# Editing a minibinder against a RelA/SpoT domain-containing protein

The target was a RelA/SpoT domain-containing protein with this sequence: MILDRHDRINTTEIAARLRGLQAGETGFPTAEIDKFVDLMQVYEGAMYEISTKLDILDGEFQVRFEHNPIHHLERRLKSVNSIIGKLERKNLPVSVESIKDHLFDVAGIRVICNYRDDVYSVSNYLSGQSDIQVLRVKDYIKNPKQNGYRSLHVIYSVPVFLSSGAYYTPVEVQFRTVAMDYWASLEHALRYKADLPDARFAEHSQTLLDCARSLQNVEAQMQNIHRDINGAPQSEQTPESKANGIKD

The starting minibinder had this sequence: MIFKNNEDLLEMYEEDREVAIDLIIDWAESQGDQDAFFLSDDQVVKFILSSFSDEQLESINEIYEKYYR

The predicted pose of the binder on its target:
């Protein structure tokens, strides 16, 4: 298994960026800079917590089933500029409280799995952890978007244990197979081709759907071979939200 | 800075990779792209090379001037 590594947050650079934005009419109040820096460290910690749990699971599967369910991880932390821009687009105050109350995509992880069974095995492994809560689930694998997009989106509440206490932090995790990621990445690049009128892109909508279905069929066949040869456990259960989850 | 064309954006990328990546991701998200946050660096470079329209460049410039300078 190959995991992407995330560079550690540089608190001095974050603080300098925030001070620069204040000079430009936007940004956090000076009194909130330290609170924002602390919050960003918590989001980074939450990504490490999830990554560690996933690495342990992948190693267990290798020992027990001679199978790594995870192909790789992609991690991102939303920048200070992106956070401020998003708050303003939502007509929210630029504050730490606004981030905590309204933004659930500040810490993001994409888990690329080898098989569809792995998507559900890995996502349910996280959901079953006693210290993790599921805040929201959108299963676009079972209910694909109209354009053919398939992915499992889960928001987890993840504890981060700092010297000052425990902090429960949302992390958005997208689970995809390699085939789902292939389709999504290429469709994404095609959609942003400059000078392409919406009508010209729409001419290809059915072909893109057909490609998504073809990829699903190929991946299902590969999974059936894997189940037969290696005795891999089946898993297709969508994770369940807990009682205090985020409503749509 | 005013980006008049894709070469100006590429120059920004060469000067400050992280700011350029974040700018393009922000722009894509502002256009309704829910998955923009996970764009890879290679994908962002491909966008820079693929010729943004004048309207797209104006959008990018507005975000840059307000949040990135």
């Amino acid at each position: 298994m190959i995991l992407d590594r995330h560079d550690r947050i540089n608190t001095t650079e974050i603080a300098a960026r925030l001070r620069g934005l204040q000079a430009g009419e936007t940004g956090f109040p000076t009194a909130e800079i330290d609170k924002f820096v602390d919050l960003m460290q918590v989001y980074e910690g939450a990504m490490y917590e999830i990554s560690t749990k996933l690495d342990i699971l992948d190693g267990e599967f290798q020992v027990r089933f001679e199978h790594n369910p995870i192909h790789h991880l992609e991690r991102r932390l939303k920048s200070v500029n992106s956070i401020i821009g998003k708050l303003e687009r939502k007509n929210l105050p630029v504050s730490v409280e606004s981030i905590k109350d309204h933004l659930f995509d500040v810490a993001g992880i994409r888990v690329i799995c080898n098989y569809r069974d792995d998507v559900y095995s890995v996502s349910n492994y996280l959901s079953g952890q006693s210290d993790i809560q599921v805040l929201r689930v959108k299963d676009y694998i079972k209910n694909p978007k109209q354009n053919g997009y398939r992915s499992l989106h889960v928001i987890y509440s993840v504890p981060v244990f700092l010297s000052s206490g425990a902090y429960y932090t949302p992390v958005e995790v997208q689970f995809r197979t390699v085939a789902m990621d292939y389709w999504a990445s290429l469709e994404h690049a095609l959609r942003y081709k400059a000078d392409l009128p919406d009508a010209r892109f729409a001419e290809h909508s059915q072909t893109l759907l057909d490609c998504a279905r073809s990829l699903q069929n190929v991946e299902a066949q590969m999974q059936n071979i894997h189940r037969d040869i290696n005795g891999a456990p089946q898993s297709e259960q969508t994770p369940e939200s807990k009682a205090n989850g985020i409503k749509d | 800075m005013i980006f008049k064309n894709n070469e100006d954006l590429l120059e920004m990328y060469e000067e400050d990779r992280e700011v350029a990546i974040d700018l393009i991701i922000d722009w894509a998200e502002s256009q309704g792209d829910q998955d923009a946050f996970f764009l890879s660096d290679d994908q962002v470079v491909k966008f820079i090379l693929s010729s943004f329209s004048d309207e797209q460049l104006e959008s990018i410039n507005e975000i840059y001037e307000k949040y990135y300078r």

All structures and binding effects described here, however plausible, were computed rather than measured.

1. D22T/K66Y/Y67S left predicted affinity about level with that of the starting design, which remained the incumbent. In binder helix 4, Tyr66 exchanged the lysine's salt bridge to target Glu88 for packing against target Glu88 and Arg89. Ser67 gave up the tyrosine's contacts with target Ile84, Gly85 and Glu88 but added a hydrogen bond to the backbone of target Asn81. Position 22 stayed peripheral. Gains elsewhere, including a salt bridge from binder Asp35 to target Arg110, may have offset the losses.

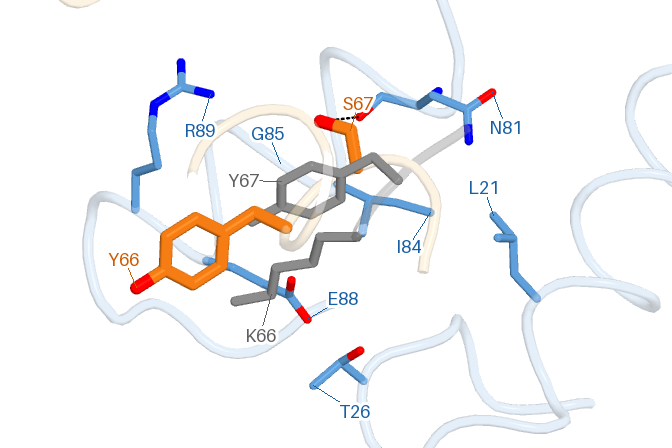
Y67S and K66Y near target Asn81, Ile84, Glu88 and Arg89, with old side chains in gray, new ones in orange and target residues in blue. Throughout, dashed lines are the polar contacts of just the one model drawn; a bond that most other predictions lack is treated as absent in the text.

2. D26E/R69K made no appreciable difference to predicted binding and was not kept. In binder helix 2, Asp26 had hydrogen-bonded to target Ser82, whereas the longer glutamate paired with target Arg89. Binder Glu29 meanwhile lost its salt bridge to target Lys86, suggesting an even trade. The binder's terminal residue hardly engaged the target as either arginine or lysine.

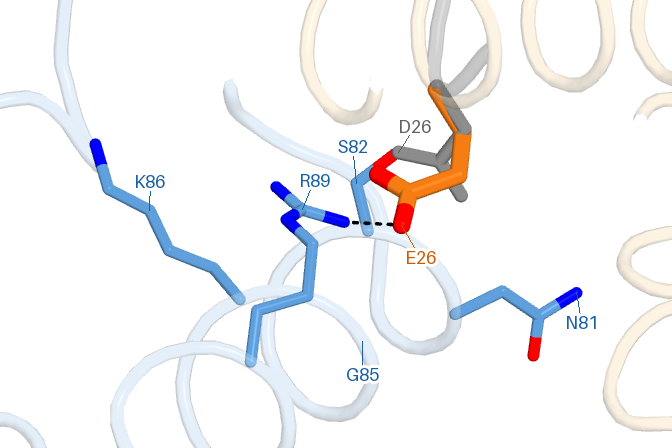
D26E beside target Ser82, Lys86 and Arg89.

3. K66R/Y68W improved the modelled interface, and this variant became the incumbent. Both helix 4 positions kept their partners: Arg66 lay against target Thr26 and paired with target Glu88, while Trp68 rested on target Asn81. Elsewhere, binder Asp26 traded its hydrogen bond to target Ser82 for a salt bridge to Arg89. The broader guanidinium and indole groups may have fitted the same surface better, but neither edit was tested alone.

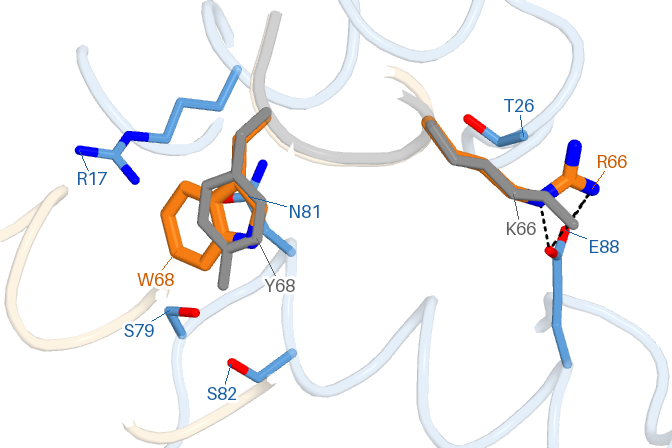
K66R and Y68W with target Thr26, Asn81 and Glu88.

4. D33H/A36S/Y67L gave a poorer predicted binder and was set aside. In the binder loop after helix 2, Asp33 had hydrogen-bonded to target His188 and Tyr192; histidine merely leaned on target Arg191 and Tyr192. Position 36 remained marginal. Leu67 still reached target Asn81 and Ile84 but lost the tyrosine's contacts with Gly85 and Glu88. Since serine had been tolerated at position 67 in variant 1, the missing Asp33 hydrogen bonds seemed the likelier cause.

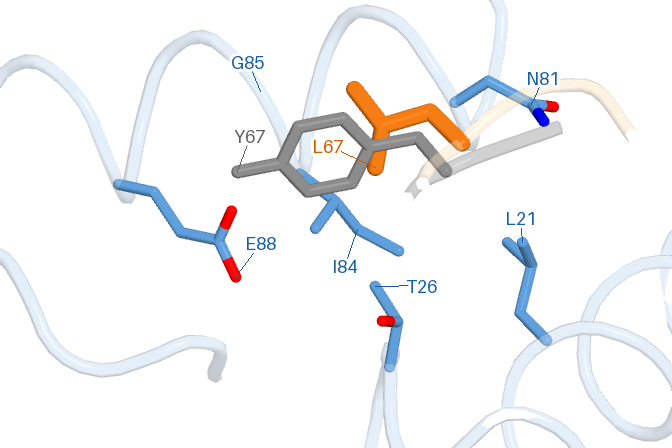
Y67L facing target Asn81, Ile84, Gly85 and Glu88.

5. F37L/F47M was predicted to bind far more tightly, and both edits were carried forward. In the binder loop, Leu37 stayed against target Arg76 and Lys78 but gave up contact with Leu77 and Gly108, along with a backbone hydrogen bond to Arg76. Met47, in helix 3, met target Tyr192 as phenylalanine had. New salt bridges joined binder Asp22 to target Arg17 and binder Asp35 to target Arg110, and binder Tyr67 reached target Leu21. The less bulky side chains perhaps let the wider interface settle, as their own contacts did not explain the gain.

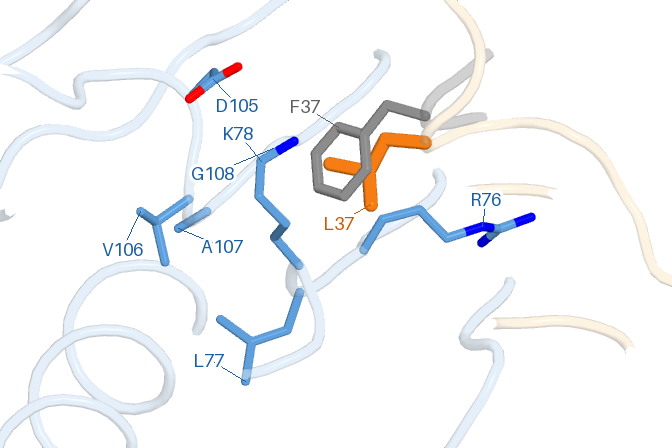
F37L alongside target Arg76, Leu77, Lys78 and Gly108.

6. With E18K/Q34T/S51G, predicted affinity was higher, making this variant the incumbent. Replacing Glu18 in helix 2 removed a negative charge near target Glu13, although it placed a positive one near target Arg17. In the binder's loops, Thr34 lost a glancing contact with target Lys145, and Gly51, like serine, only grazed target Ala194. Binder Leu39 gained packing against target Tyr192, which may have helped, but the edited residues offered no clear explanation.

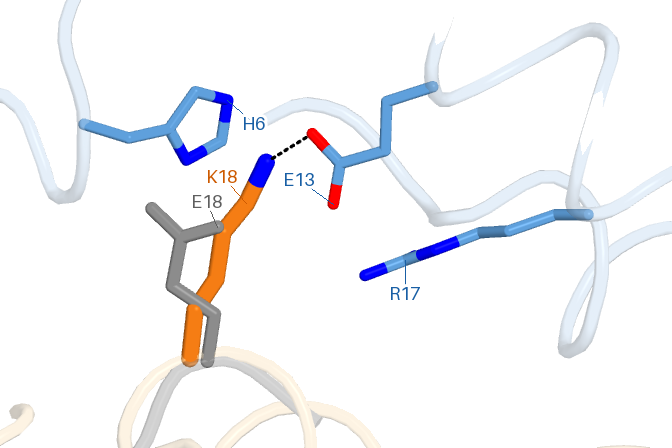
E18K near target His6, Glu13 and Arg17.

7. I21S/A28L was predicted to diminish binding, so the incumbent stood. Both edits lay in helix 2, where position 21 made no lasting target contact and Leu28 touched target Tyr192 as alanine had. The neighbouring binder Glu29, however, lost its salt bridges to target Lys86 and Arg89. Either the added bulk at position 28 or the loss of Ile21 could have altered how the helix sat.

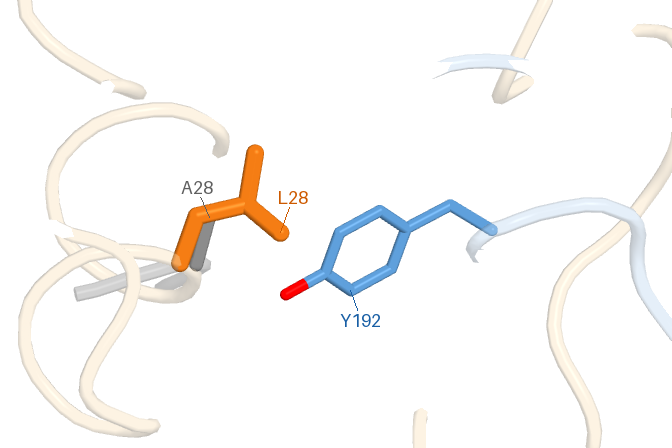
A28L next to target Tyr192.

8. Under V19E/A28L the modelled interface deteriorated sharply, and the edits were dropped. Glu19, in helix 2, only brushed target Arg17, as valine had, and Leu28 remained against target Tyr192. Binder Glu29 again parted from target Lys86 and Arg89, while binder Asp22 parted from target Arg17. The repeated disturbance of Glu29 pointed to the shared leucine.

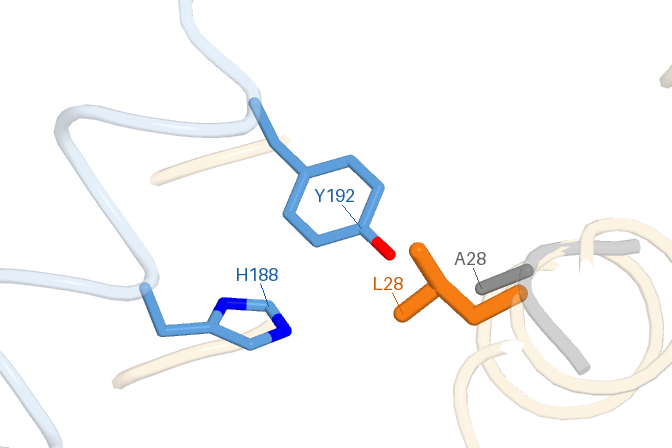
A28L with target His188 and Tyr192.

9. Y13F/A28L was a much poorer predicted binder than the incumbent and was discarded. Position 13, in helix 1, had no persistent target contact with or without its hydroxyl, and Leu28 still met target Tyr192. Salt bridges from binder Asp22 to target Arg17 and from binder Glu29 to target Arg89 disappeared, as did the packing of binder Asp33 against target His188. A new bridge between binder Asp41 and target Arg76 apparently could not compensate.

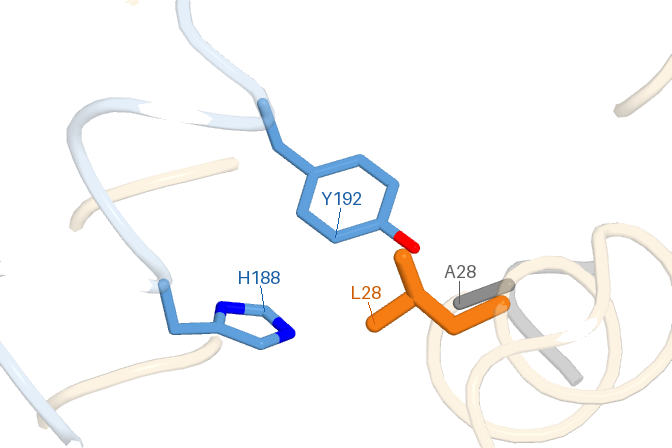
A28L in relation to target His188 and Tyr192.

10. V19E/W27F was predicted to bind much more weakly, leaving the incumbent in place. Glu19 took over the salt bridge to target Arg17 from binder Asp22, and also came close to the like-charged target Glu13. Further along helix 2, Phe27 only skimmed target Tyr192, against which the larger tryptophan had rested, and binder Leu39 lost that contact too. Both charge repulsion and thinner packing around the target's tyrosine were plausible causes.

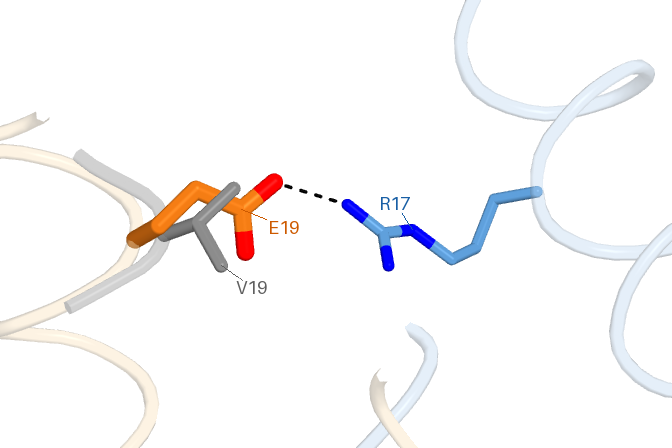
V19E beside target Arg17.

11. For Y13F/W27F/A28L, predicted affinity was far lower, and none of the edits was kept. Phe13 stayed off the interface, Phe27 lost the tryptophan's hold on target Tyr192, and Leu28 remained in contact with that ring. Binder Glu29 no longer bridged to target Lys86 or Arg89, and binder Asp33 stopped packing against target His188. Shrinking residue 27 thus did not appear to make room for a larger residue 28.

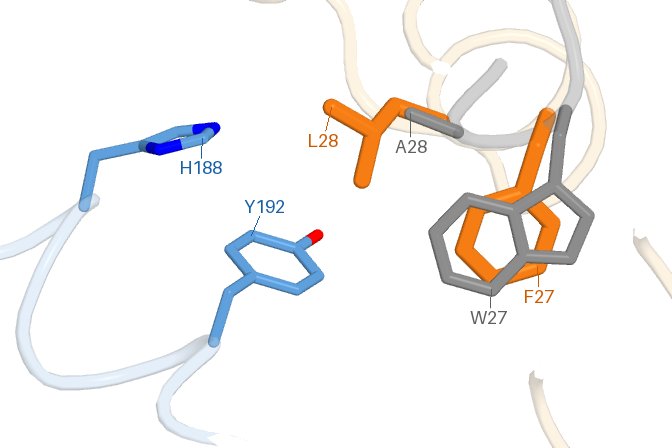
A28L and W27F near target His188 and Tyr192.

12. Y13F/R17P/A28L made the modelled interface deteriorate greatly, and the incumbent was retained. Binder positions 13 and 17 had no stable target partners before or after. With Leu28 against target Tyr192, binder Glu29 once more lost target Lys86 and Arg89. Proline, which lacks a backbone amide hydrogen, might also have disturbed helix 2, though the contacts could not establish this.

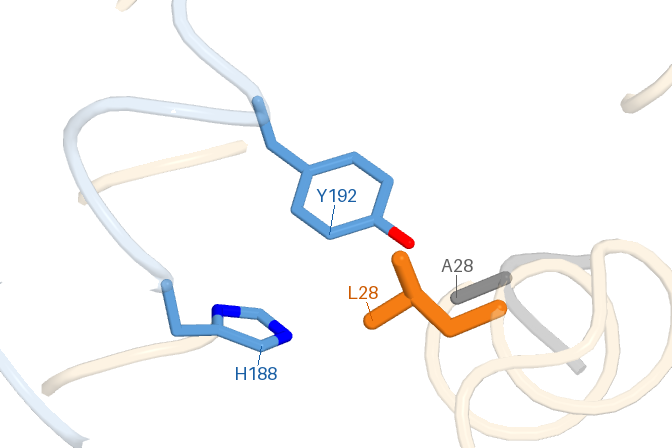
A28L shown with target His188 and Tyr192.

13. R66E/Y67F was predicted to bind more weakly and was not adopted. In helix 4, Glu66 replaced a salt bridge to target Glu88 with a like charge beside it. Phe67 preserved most of the ring's packing but lost contact with target Leu21 and the hydrogen bond to target Glu88. Variant 1 had given up the same bonds to Glu88 without a net penalty, so repulsion was the more persuasive explanation.

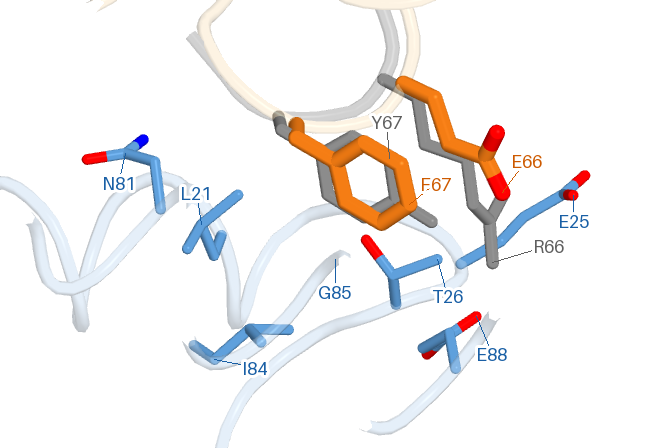
Y67F and R66E among target Leu21, Thr26, Ile84 and Glu88.

14. D22N/E29D was predicted to diminish binding severely, so the incumbent stayed. In helix 2, neutral Asn22 lost the aspartate's salt bridge to target Arg17, whereas Asp29 kept the glutamate's bridges to target Lys78, Lys86 and Arg89. Binder Ala28 and Leu39 came away from target Tyr192, and binder Gln43 from target Ala189. The missing charge may have mattered, or the shorter acid may have pulled the binder out of position to reach its partners.

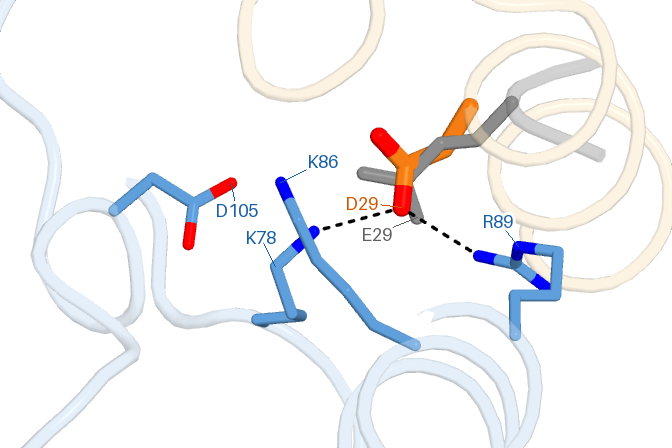
E29D amid target Lys78, Lys86, Arg89 and Asp105.

15. E29L/S30L/F38L yielded a far poorer predicted binder and was rejected. Leu29 could not replace the glutamate's salt bridges to target Lys78, Lys86 and Arg89, while Leu30 lay against target Gly85 and made a backbone hydrogen bond to Arg89, the serine's former packing partner. In the binder loop, Leu38 still covered target Gly108 to Arg110 but lost Arg76 and Gln174. The whole binder shifted, plausibly because a hydrocarbon side chain could not anchor it at the basic patch.

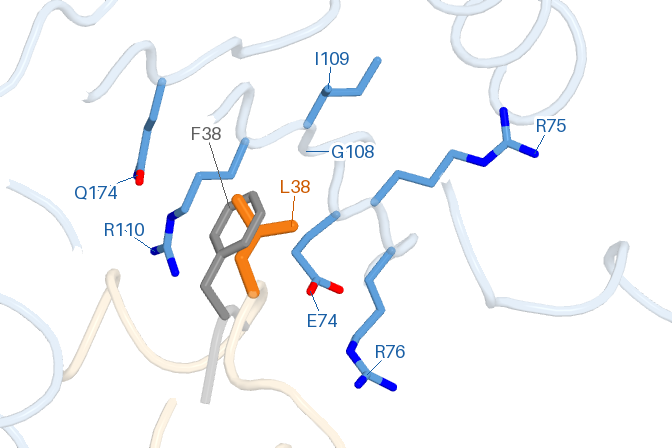
F38L against target Arg76, Gly108, Ile109, Arg110 and Gln174.

16. With V19E/A28L/K46E, predicted affinity was much lower, and the incumbent was unchanged. Glu19 lost the valine's faint contact with target Arg17, and position 46, in helix 3, stayed clear of the target. Leu28 again met target Tyr192, while salt bridges from binder Asp22 to target Arg17 and from binder Glu29 to target Lys86 broke. This fitted the idea that leucine displaced helix 2, although A28L was never tested alone.

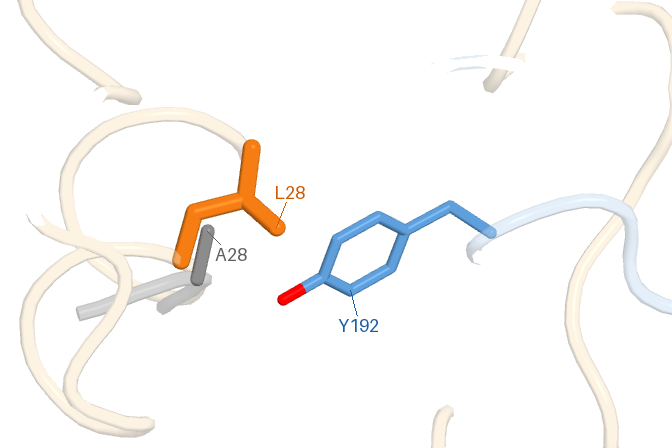
A28L adjacent to target Tyr192.

The best design overall was variant 6, which carried E18K/Q34T/F37L/F47M/S51G/K66R/Y68W. It had a confidently modelled interface and was predicted to bind far more tightly than the starting design.

Its sequence was: MIFKNNEDLLEMYEEDRKVAIDLIIDWAESQGDTDALFLSDDQVVKMILSGFSDEQLESINEIYERYWR

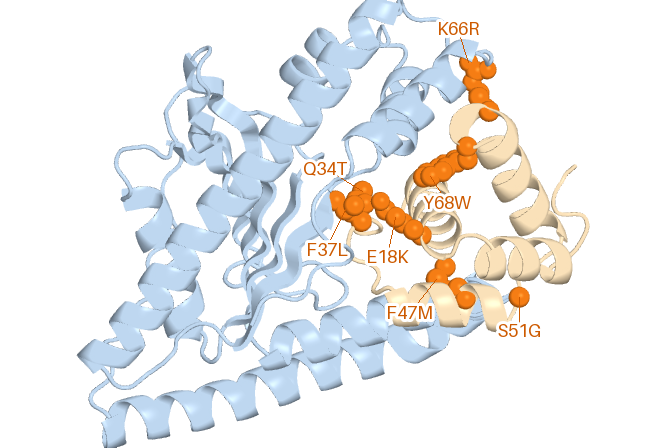
The final complex, with the target in pale blue, the binder in pale orange and side chains that differ from the start as orange spheres.

The predictions favored acidic binder residues opposite the target's basic ones: Asp22 at target Arg17, Glu29 among target Lys78, Lys86 and Arg89, and Asp35 at target Arg110 and Arg176. Around target Tyr192, they favored close packing by binder Trp27, a small Ala28, Leu39 and a flexible Met47, with binder Asp33 hydrogen-bonding to both that tyrosine and target His188.

In the binder loop, the preferred arrangement placed aliphatic Leu37 against target Arg76 and Lys78, and aromatic Phe38 over target Gly108 to Arg110. The largest predicted gain came when Leu37 and Met47 entered together. In helix 4, the predictions favored a positive Arg66 facing target Glu88 together with Trp68 on target Asn81. Binder Tyr67 covered the nearby target helix, though it was dispensable in one combination.

The disfavored changes, all seen only alongside other edits, were added bulk at binder position 28, a smaller ring at 27, an acid at 19 or 66, replacement of Asp33, and a shorter or nonpolar side chain at 29. Many poorer predicted binders preserved a contact at the edited site while losing salt bridges or packing elsewhere, so the predictions favored side chains that left the rest of the interface well seated.